A nanobody against a putative phosphoglycerate mutase, followed substitution by substitution

The target is a putative phosphoglycerate mutase from Bacillaceae, and the sequence shown may be one domain of it. Enzymes of this family are best known for moving a phosphate group between positions on a small sugar-derived molecule.

Target sequence: MLKLYVIRHAETEWNVQQRMQGWKDSPLTETGKKHATLLHDRLRTVPFTAVYCSPSDRTKETAQIVLGQRHVPIYFDERLREIHLGDWEGKTIAEIAQVDEQNHHHFYHSPDAYKPIIGETFLDVQRRAVAAIQHIAKNHLEGHILIVTHGMVIRTLLVYWKQQTLAQLWKNSRVYGTSVTIVSFEEGKWNIECESDISHLESELTHL

The site is built mostly from helices. I93, A94 and A97 offer a small greasy patch, E101 a negative charge, and H104, H105, Y108 and H109 a ring-rich stretch. R155 adds a positive charge, and nearby loops contribute Q18, W170, R174 and Y176.

The binder is a nanobody, a single antibody domain that binds mainly through three loops, CDR1 to CDR3. Its residues are numbered straight along the chain, not by an antibody scheme.

Starting binder sequence: EVQLVESGGGLVQAGGSLRLSCVASGIGANLNLAAWYRQPPGNERDWVATIYGEKILYADSVKGRFTVSRDNAKNTLYLQMNSLEPEDTATYYCWDINNDIWGQGTLVTVSS

Backbone model:
């Protein structure tokens, strides 16, 4: 049986500022590093045999903290990058709403209609994300695989695993920084064992 | 963490009016970019209206009947619903888009 442990990178400075990142990057916050350390503690006993990581700095740093002193092969996979947001990158969500009203509306309220001039659709992200997990399932018959990626990637995978349409993208659980989604693959079938879980953050939830 | 609590739902006769409230609380709570959604019984959640800055957009099915307003001092978003029809029966949710937080909803039932 193959198990994928899919995590979103830890909180970044642009997450706190409500700025969209896409293919751009910002440093992890001190809170983000703390949360990644709590996730390290939670996953310490999981016998990871491989790591697949988005090549972004924020996912690399998250992976380093979560793995700690472990020596596990890390494969960087471009298909695990966040949605490319083009000209939105570096802008706040509120700024985007004022200058790109129609695409902003579609992004949140009609994801299946979101069609940027520069950047990716949600379908583009889903296709490459699904290709990445299928590649992992083909190359790993069993074991525990850590995947370090981004919010929209995880949302498009949840839509795929639940056999939903992209119109339902925003209706699944909130994908917090360091949240864990655990899926198993057995006899050609995906099963969600745990969705967007933040139980390692329980002592912190009273302060969030 | 930001939390949202909807209230003001209930039973109302067709042609009547109802005002829903969504109160946001917690550090960083504001409703500068927020939306109302509704989920009719047995159906998917549908978009109703969005407020961003001073601009408000409405779904065609509610234009002219529903009005969104915001009280920044109280961190509260309102949905004034007039000329209610049985088809407006649903659980109404607010969504703080900036914080990606949904409320738990308030049920509105419109009887004929």
């Amino acid at each position: 049986m193959l198990k994928l442990y899919v995590i979103r990178h830890a909180e970044t400075e642009w997450n706190v500022q409500q700025r969209m990142q896409g293919w751009k990057d910002s440093p992890l916050t001190e809170t983000g590093k703390k949360h990644a350390t709590l996730l390290h503690d939670r996953l310490r006993t999981v016998p990871f045999t491989a790591v697949y990581c988005s090549p972004s700095d924020r996912t690399k740093e998250t992976a380093q903290i979560v793995l700690g002193q472990r020596h596990v092969p890390i494969y960087f996979d471009e298909r695990l990058r966040e949605i490319h947001l083009g000209d939105w990158e570096g802008k706040t969500i509120a700024e985007i709403a004022q200058v790109d009203e129609q695409n902003h509306h579609h992004f949140y309220h009609s994801p299946d209609a979101y069609k940027p001039i520069i950047g990716e659709t949600f379908l583009d992200v889903q296709r490459r994300a699904v290709a990445a997990i299928q590649h992992i399932a083909k190359n790993h018959l069993e074991g525990h695989i850590l995947i370090v990626t981004h919010g929209m990637v995880i949302r498009t995978l949840l839509v795929y695993w639940k056999q939903q349409t992209l119109a339902q993208l925003w209706k699944n659980s909130r994908v917090y920084g360091t949240s864990v989604t655990i899926v198993s693959f057995e006899e050609g079938k995906w099963n969600i064992e745990c969705e967007s879980d933040i139980s390692h953050l329980e002592s912190e939830l009273t302060h969030l | 963490e930001v939390q949202l609590v909807e209230s003001g739902g209930g039973l109302v006769q067709a042609g009547g009016s109802l005002r829903l409230s969504c109160v946001a609380s917690g550090i960083g709570a504001n409703l500068n970019l927020a939306a109302w959604y509704r989920q009719p019984p047995g159906n998917e959640r549908d978009w109703v209206a969005t407020i961003y800055g001073e601009k408000i957009l409405y779904a065609d099915s509610v234009k002219g009947r529903f009005t969104v307003s915001r009280d920044n001092a109280k961190n509260t978003l309102y949905l004034q619903m007039n000329s209610l029809e049985p088809e407006d029966t649903a659980t109404y949710y607010c969504w703080d888009i900036n914080n990606d937080i949904w409320g738990q909803g308030t049920l509105v039932t419109v009887s004929s």

Both the structures and the verdicts on binding below were computed; nothing was measured. In the starting model, CDR2 faced E101 through Y52, K55 and L57, while CDR3 reached Y108, W170, R155 and R174. Each step altered the working design, meaning the best one so far.

The first step combined L33V in CDR1 with I97V in CDR3. L33 had rested against the target's I93 and H104, and I97 against Y108. By the model, the pair was much less likely to bind, so the starting design stayed in place. No reliable placement on the target emerged, which leaves no new contacts to compare. Valine is smaller than either original residue, so a loss of greasy contact is a plausible reason.

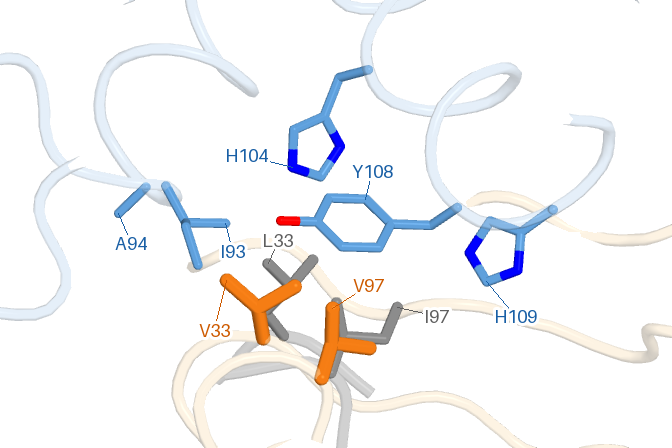
L33V and I97V near the target's I93, A94, H104, Y108 and H109, with old side chains in gray, new ones in orange and target residues in blue. Only one of the repeated predictions is pictured each time, with dashes for its possible hydrogen bonds; a bond that most other predictions lack is treated as absent in the text.

The second step paired K55T in CDR2 with I97M in CDR3. K55 had formed a salt bridge with the target's E101, and I97 had again sat against Y108. Together the substitutions were predicted to be very harmful, and the working design did not change. The model could not place this variant with confidence. Threonine carries no charge, so it could not have replaced the salt bridge, though I97M may have shared the blame.

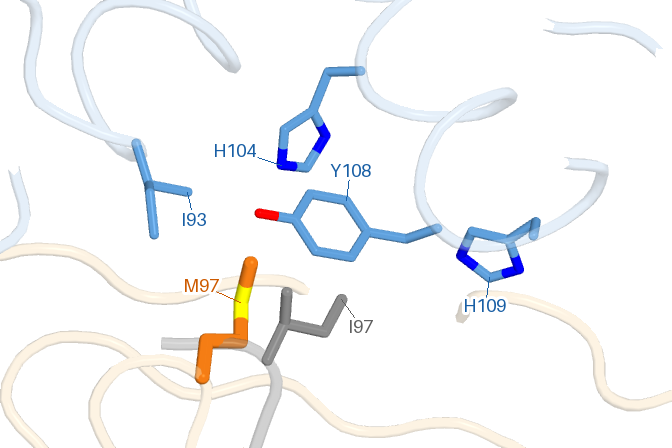
I97M beside the target's I93, H104, Y108 and H109.

Next came Y52R in CDR2 and N99D in CDR3. Y52 had lain against A97 and E101 and hydrogen-bonded to E101; N99 had used its backbone to hydrogen-bond to R174. This step was expected to hurt binding badly, and it was set aside. Again the predicted pose was too uncertain to read. On paper, arginine suits the negative E101, so matching charge was apparently not enough here.

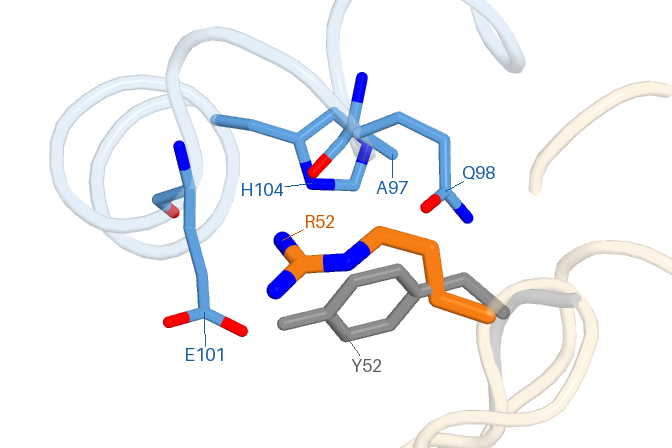
Y52R laid onto the earlier design's pose, near the target's A97, Q98, E101 and H104.

The fourth step returned to position 52 with Y52N and added D100E in CDR3. Y52 had made the E101 contacts just described, while D100 had formed a salt bridge with R155 and lain against W170 and R174. The pair was predicted to be very helpful and became the working design. E100 kept all of its predecessor's contacts, as expected from a side chain with the same charge and slightly more length. N52 made only slight contact with A94, A97 and Q98. The contacts therefore do not explain so large a gain, and neither substitution can be credited alone.

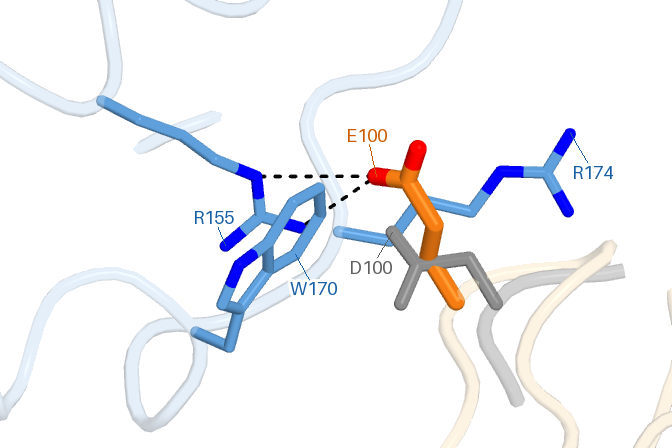
D100E beside the target's R155, W170 and R174.

The fifth step joined T50L in CDR2 to N99E in CDR3. T50 had hydrogen-bonded to the target's H109, and N99 had held R174 through its backbone. By the model, this version was far less likely to bind, and the working design stood. No trustworthy pose came back. Leucine's side chain cannot hydrogen-bond, so losing the link to H109 may have contributed, but N99E changed at the same time.

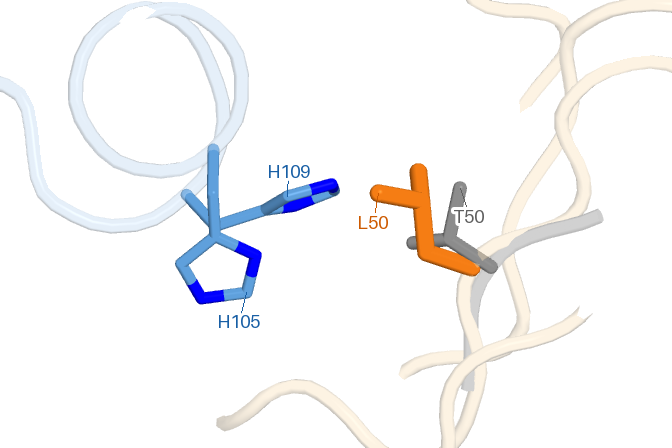
T50L laid onto the earlier design's pose, near the target's H105 and H109.

A35D in CDR1 and I101L at the end of CDR3 made up the sixth step. A35 had only grazed H109, whereas I101 had lain against R174. The combination was expected to hurt a great deal, so it was not carried forward. The model lost its grip on where the binder sat. Putting a charged aspartate where a small, uncharged alanine had been is the more drastic of the two changes, and perhaps the more costly.

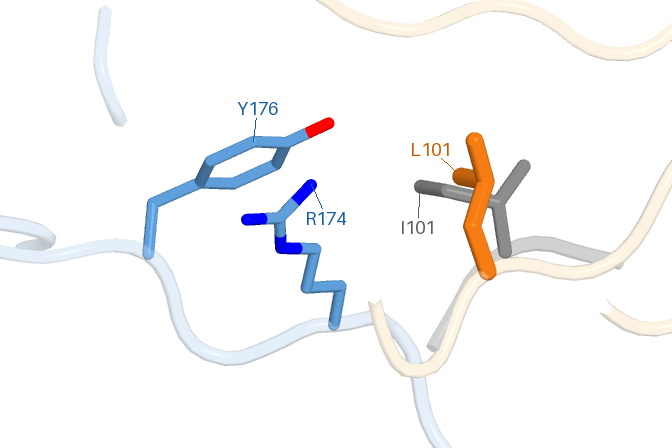
I101L near the target's R174 and Y176.

The seventh step made three substitutions: I27F in CDR1, with I97L and N99V in CDR3. I27 had brushed L208, I97 had touched Y108, and N99 had made its backbone hydrogen bond to R174. The trio was predicted to be severely harmful, leaving the working design as it was. No dependable pose survived. Leucine is as greasy as isoleucine but differently branched, so shape may matter at 97, although three simultaneous changes prevent a firm conclusion.

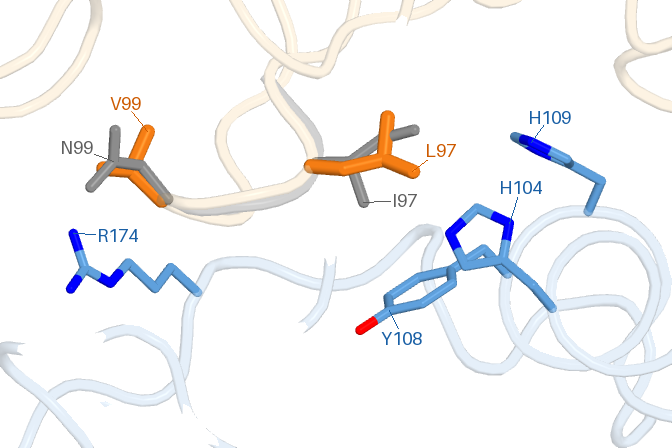
I97L and N99V near the target's H104, Y108, H109 and R174.

The eighth step took position 52 back to tyrosine with N52Y, and changed CDR3 with N98W and E100S. N52 had made only slight contact with A94, A97 and Q98; N98 had rested on Q18; and E100 had bridged to R155 while touching W170 and R174. The model rated the result much less likely to bind, and it was dropped. This time the pose was readable. Y52 regained A97 and E101, and W98 spread over N15, Q18 and I93. S100 still hydrogen-bonded to R155 but lost W170, probably because serine is short. That seems a modest loss beside so large a drop.

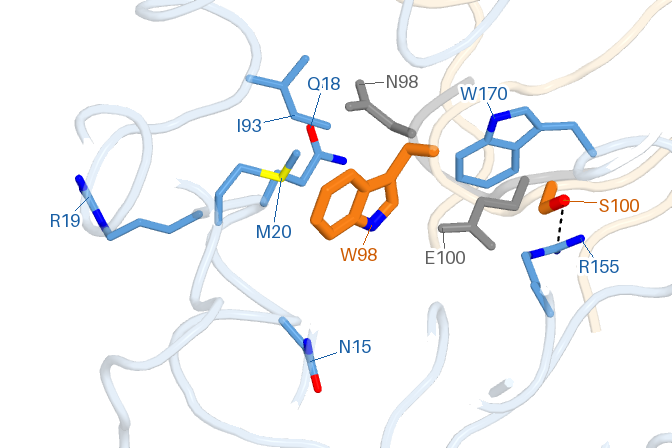
N98W and E100S among the target's N15, Q18, R19, M20, I93, R155 and W170.

The ninth step kept E100 and tried N32D in CDR1 with N98W and N99D in CDR3. N32 had no steady target contact, N98 had rested on Q18, and N99 had bonded to R174 through its backbone. Binding was again expected to suffer heavily, and the substitutions were discarded. Yet W98 touched both Q18 and I93, D99 kept the backbone bond, and D32 still touched nothing steadily. The listed contacts do not account for the fall.

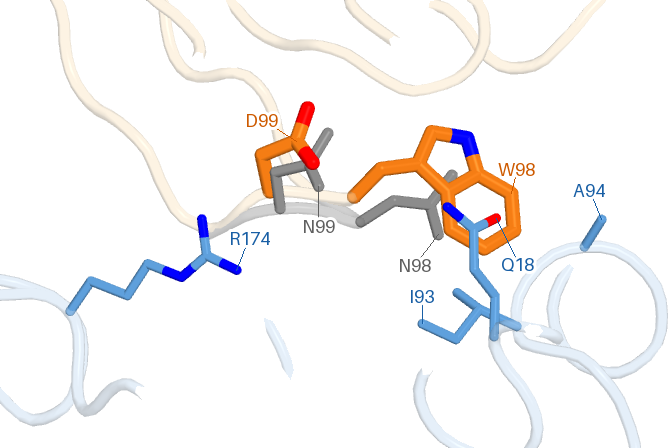
N98W and N99D near the target's Q18, I93, A94 and R174.

In the tenth step, N52Y was combined with N99S and E100Q. N52 had made little contact, N99 had used its backbone to hold R174, and E100 had joined R155 by a salt bridge while touching W170 and R174. The model judged this version more likely to bind, a plain gain, and it became the working design. Y52 again lay against A97 and E101 and hydrogen-bonded to E101. S99 kept the backbone bond, and Q100 hydrogen-bonded to R155 while still touching W170 and R174. The recovered tyrosine contacts may have helped, but the three changes were not separated.

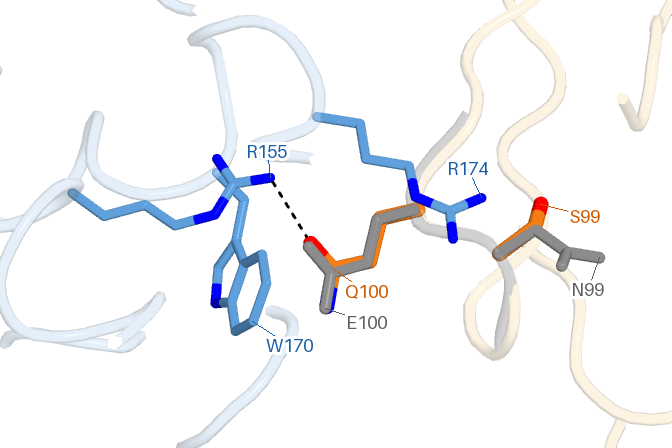
N99S and E100Q beside the target's R155, W170 and R174.

The eleventh step placed N98W and Q100S in CDR3. N98 had by then both touched and hydrogen-bonded to Q18, and Q100 had hydrogen-bonded to R155 while lying against W170 and R174. The pair was predicted to be very damaging, and the working design held. W98 gained N15 and I93, and I27 now met L208, but S100 kept only R174, and the bond between E1 and Y176 vanished. Serine's short side chain probably could not span what glutamine had.

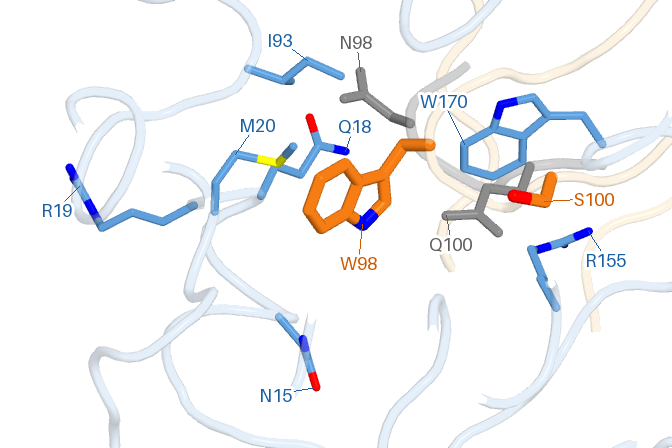
N98W and Q100S among the target's N15, Q18, R19, M20, I93, R155 and W170.

The twelfth step introduced Y52M, W95M and Q100D. Y52 had engaged A97 and E101; W95 had sat among Y108, H109 and W170; and Q100 had linked to R155, W170 and R174. The model considered the variant much less likely to bind, so nothing was carried over. It found no convincing pose. Methionine has no aromatic ring, so replacing both Y52 and W95 may have weakened the ring-rich contacts, but the share of each change is unknown.

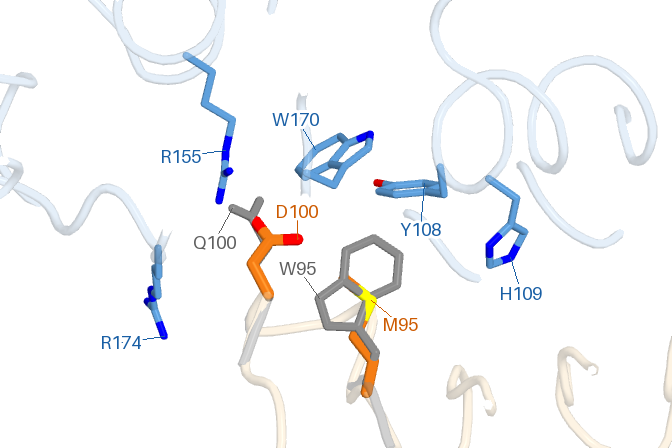
W95M and Q100D laid onto the earlier design's pose, near the target's Y108, H109, R155, W170 and R174.

L33V returned in the thirteenth step, alongside W95L and I101D. L33 now touched I93 and A94, W95 still sat among Y108, H109 and W170, and I101 lay against R174. Together they were expected to hurt binding severely, and the working design was retained. Once more the placement was unreliable. Leucine is smaller than tryptophan and has no ring, a likely handicap beside three aromatic target residues.

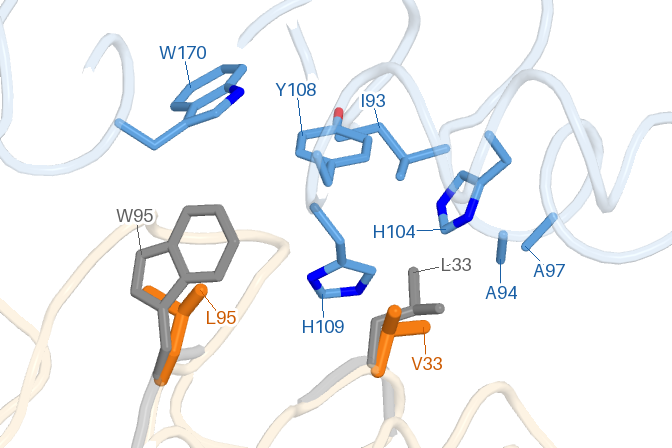
L33V and W95L laid onto the earlier design's pose, near the target's I93, A94, A97, H104, Y108, H109 and W170.

The fourteenth step used L33Y, Y52H and L57I. L33 had touched I93 and A94, Y52 had engaged A97 and E101, and L57 had rested on E101. The trio was predicted to be harmful, a plain loss but not a collapse, and was not adopted. Y33 reached I93, H104 and Y108 and hydrogen-bonded to H104. H52, however, touched only I93, and I57 moved to H105. Fewer partners for E101 may outweigh the new contacts.

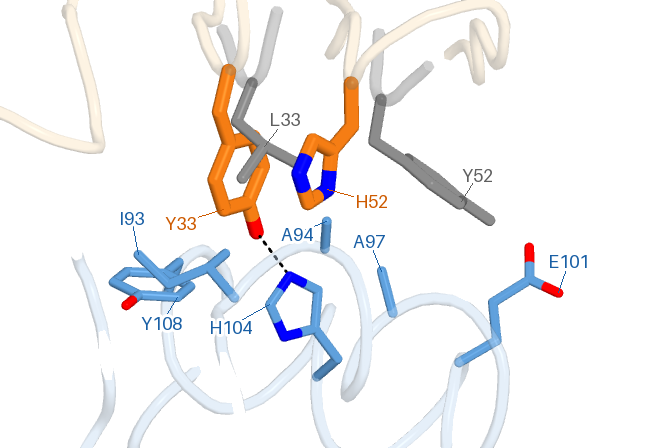
L33Y and Y52H near the target's I93, A94, A97, E101, H104 and Y108.

The fifteenth step brought L57Y, I97R and I101V. L57 had rested on E101, I97 on Y108 and I101 on R174. By the model, binding became far less likely, and the working design was unchanged. No solid pose was found. Arginine puts a charge where a greasy side chain had met Y108, which is a plausible problem, though not an isolated one.

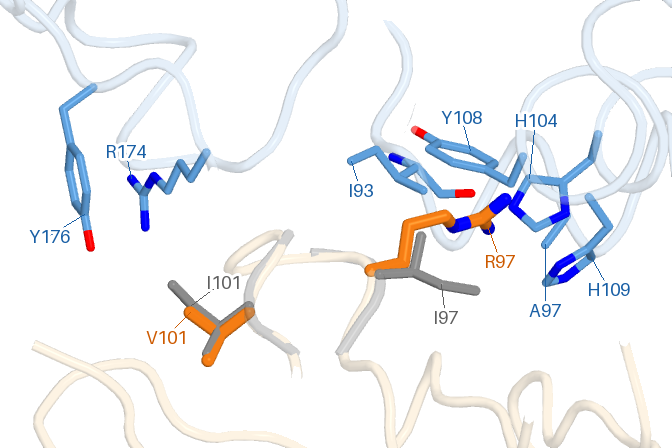
I97R and I101V laid onto the earlier design's pose, near the target's I93, A97, H104, Y108, H109, R174 and Y176.

The sixteenth step changed S99Q and Q100T. S99 had held R174 by its backbone, and Q100 had hydrogen-bonded to R155 and touched W170 and R174. The change was predicted to be harmful, again plainly rather than drastically, and was rejected. Q99 kept the backbone bond, but T100 touched only W170, and E1 lost Y176. Threonine is shorter than glutamine, which may explain the lost reach to R155.

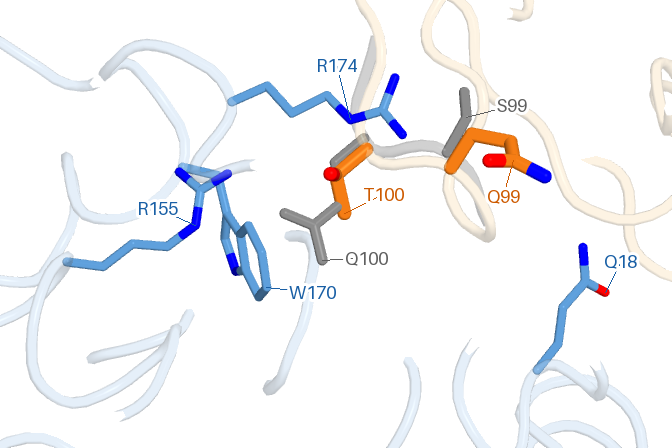
S99Q and Q100T near the target's Q18, R155, W170 and R174.

The best design overall was therefore the one from the tenth step. It differs from the start only by N99S and D100Q, since position 52 ended as the original tyrosine, and it is predicted to be far more likely to bind than the start.

Final binder sequence: EVQLVESGGGLVQAGGSLRLSCVASGIGANLNLAAWYRQPPGNERDWVATIYGEKILYADSVKGRFTVSRDNAKNTLYLQMNSLEPEDTATYYCWDINSQIWGQGTLVTVSS

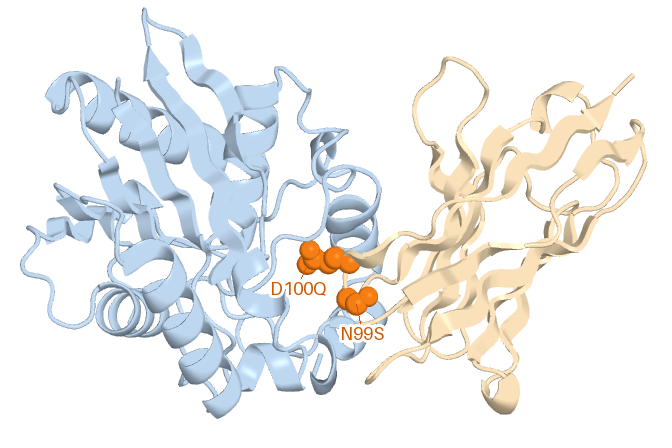
The whole final complex, with the target in pale blue, the binder in pale orange, and the side chains changed from the start, N99S and D100Q, as orange spheres.

What does this target want from a binder? The predictions favor CDR2 residues that serve E101 and its surroundings: Y52 for contact and a hydrogen bond, K55 for opposite charge, L57 for greasy contact, and T50 for H109. N52 did appear in one improved design, so tyrosine is favored there but not strictly required. In CDR3, they favor a broad aromatic residue at 95, among Y108, H109 and W170, and isoleucine at 97, where valine, methionine, leucine and arginine all appeared in failed combinations. Position 100 seems to need a polar side chain long enough to reach R155, W170 and R174. Glutamate and glutamine both appeared in improved designs, while serine and threonine lost contacts. At 99 the backbone does the holding, and serine was well tolerated. L33 and I101 are best left greasy, and 35 small. Tryptophan at 98 is best avoided: it added contacts in three steps, yet each was predicted to be much worse. Nearly all of these lessons come from substitutions made together, so they are leads to test one at a time.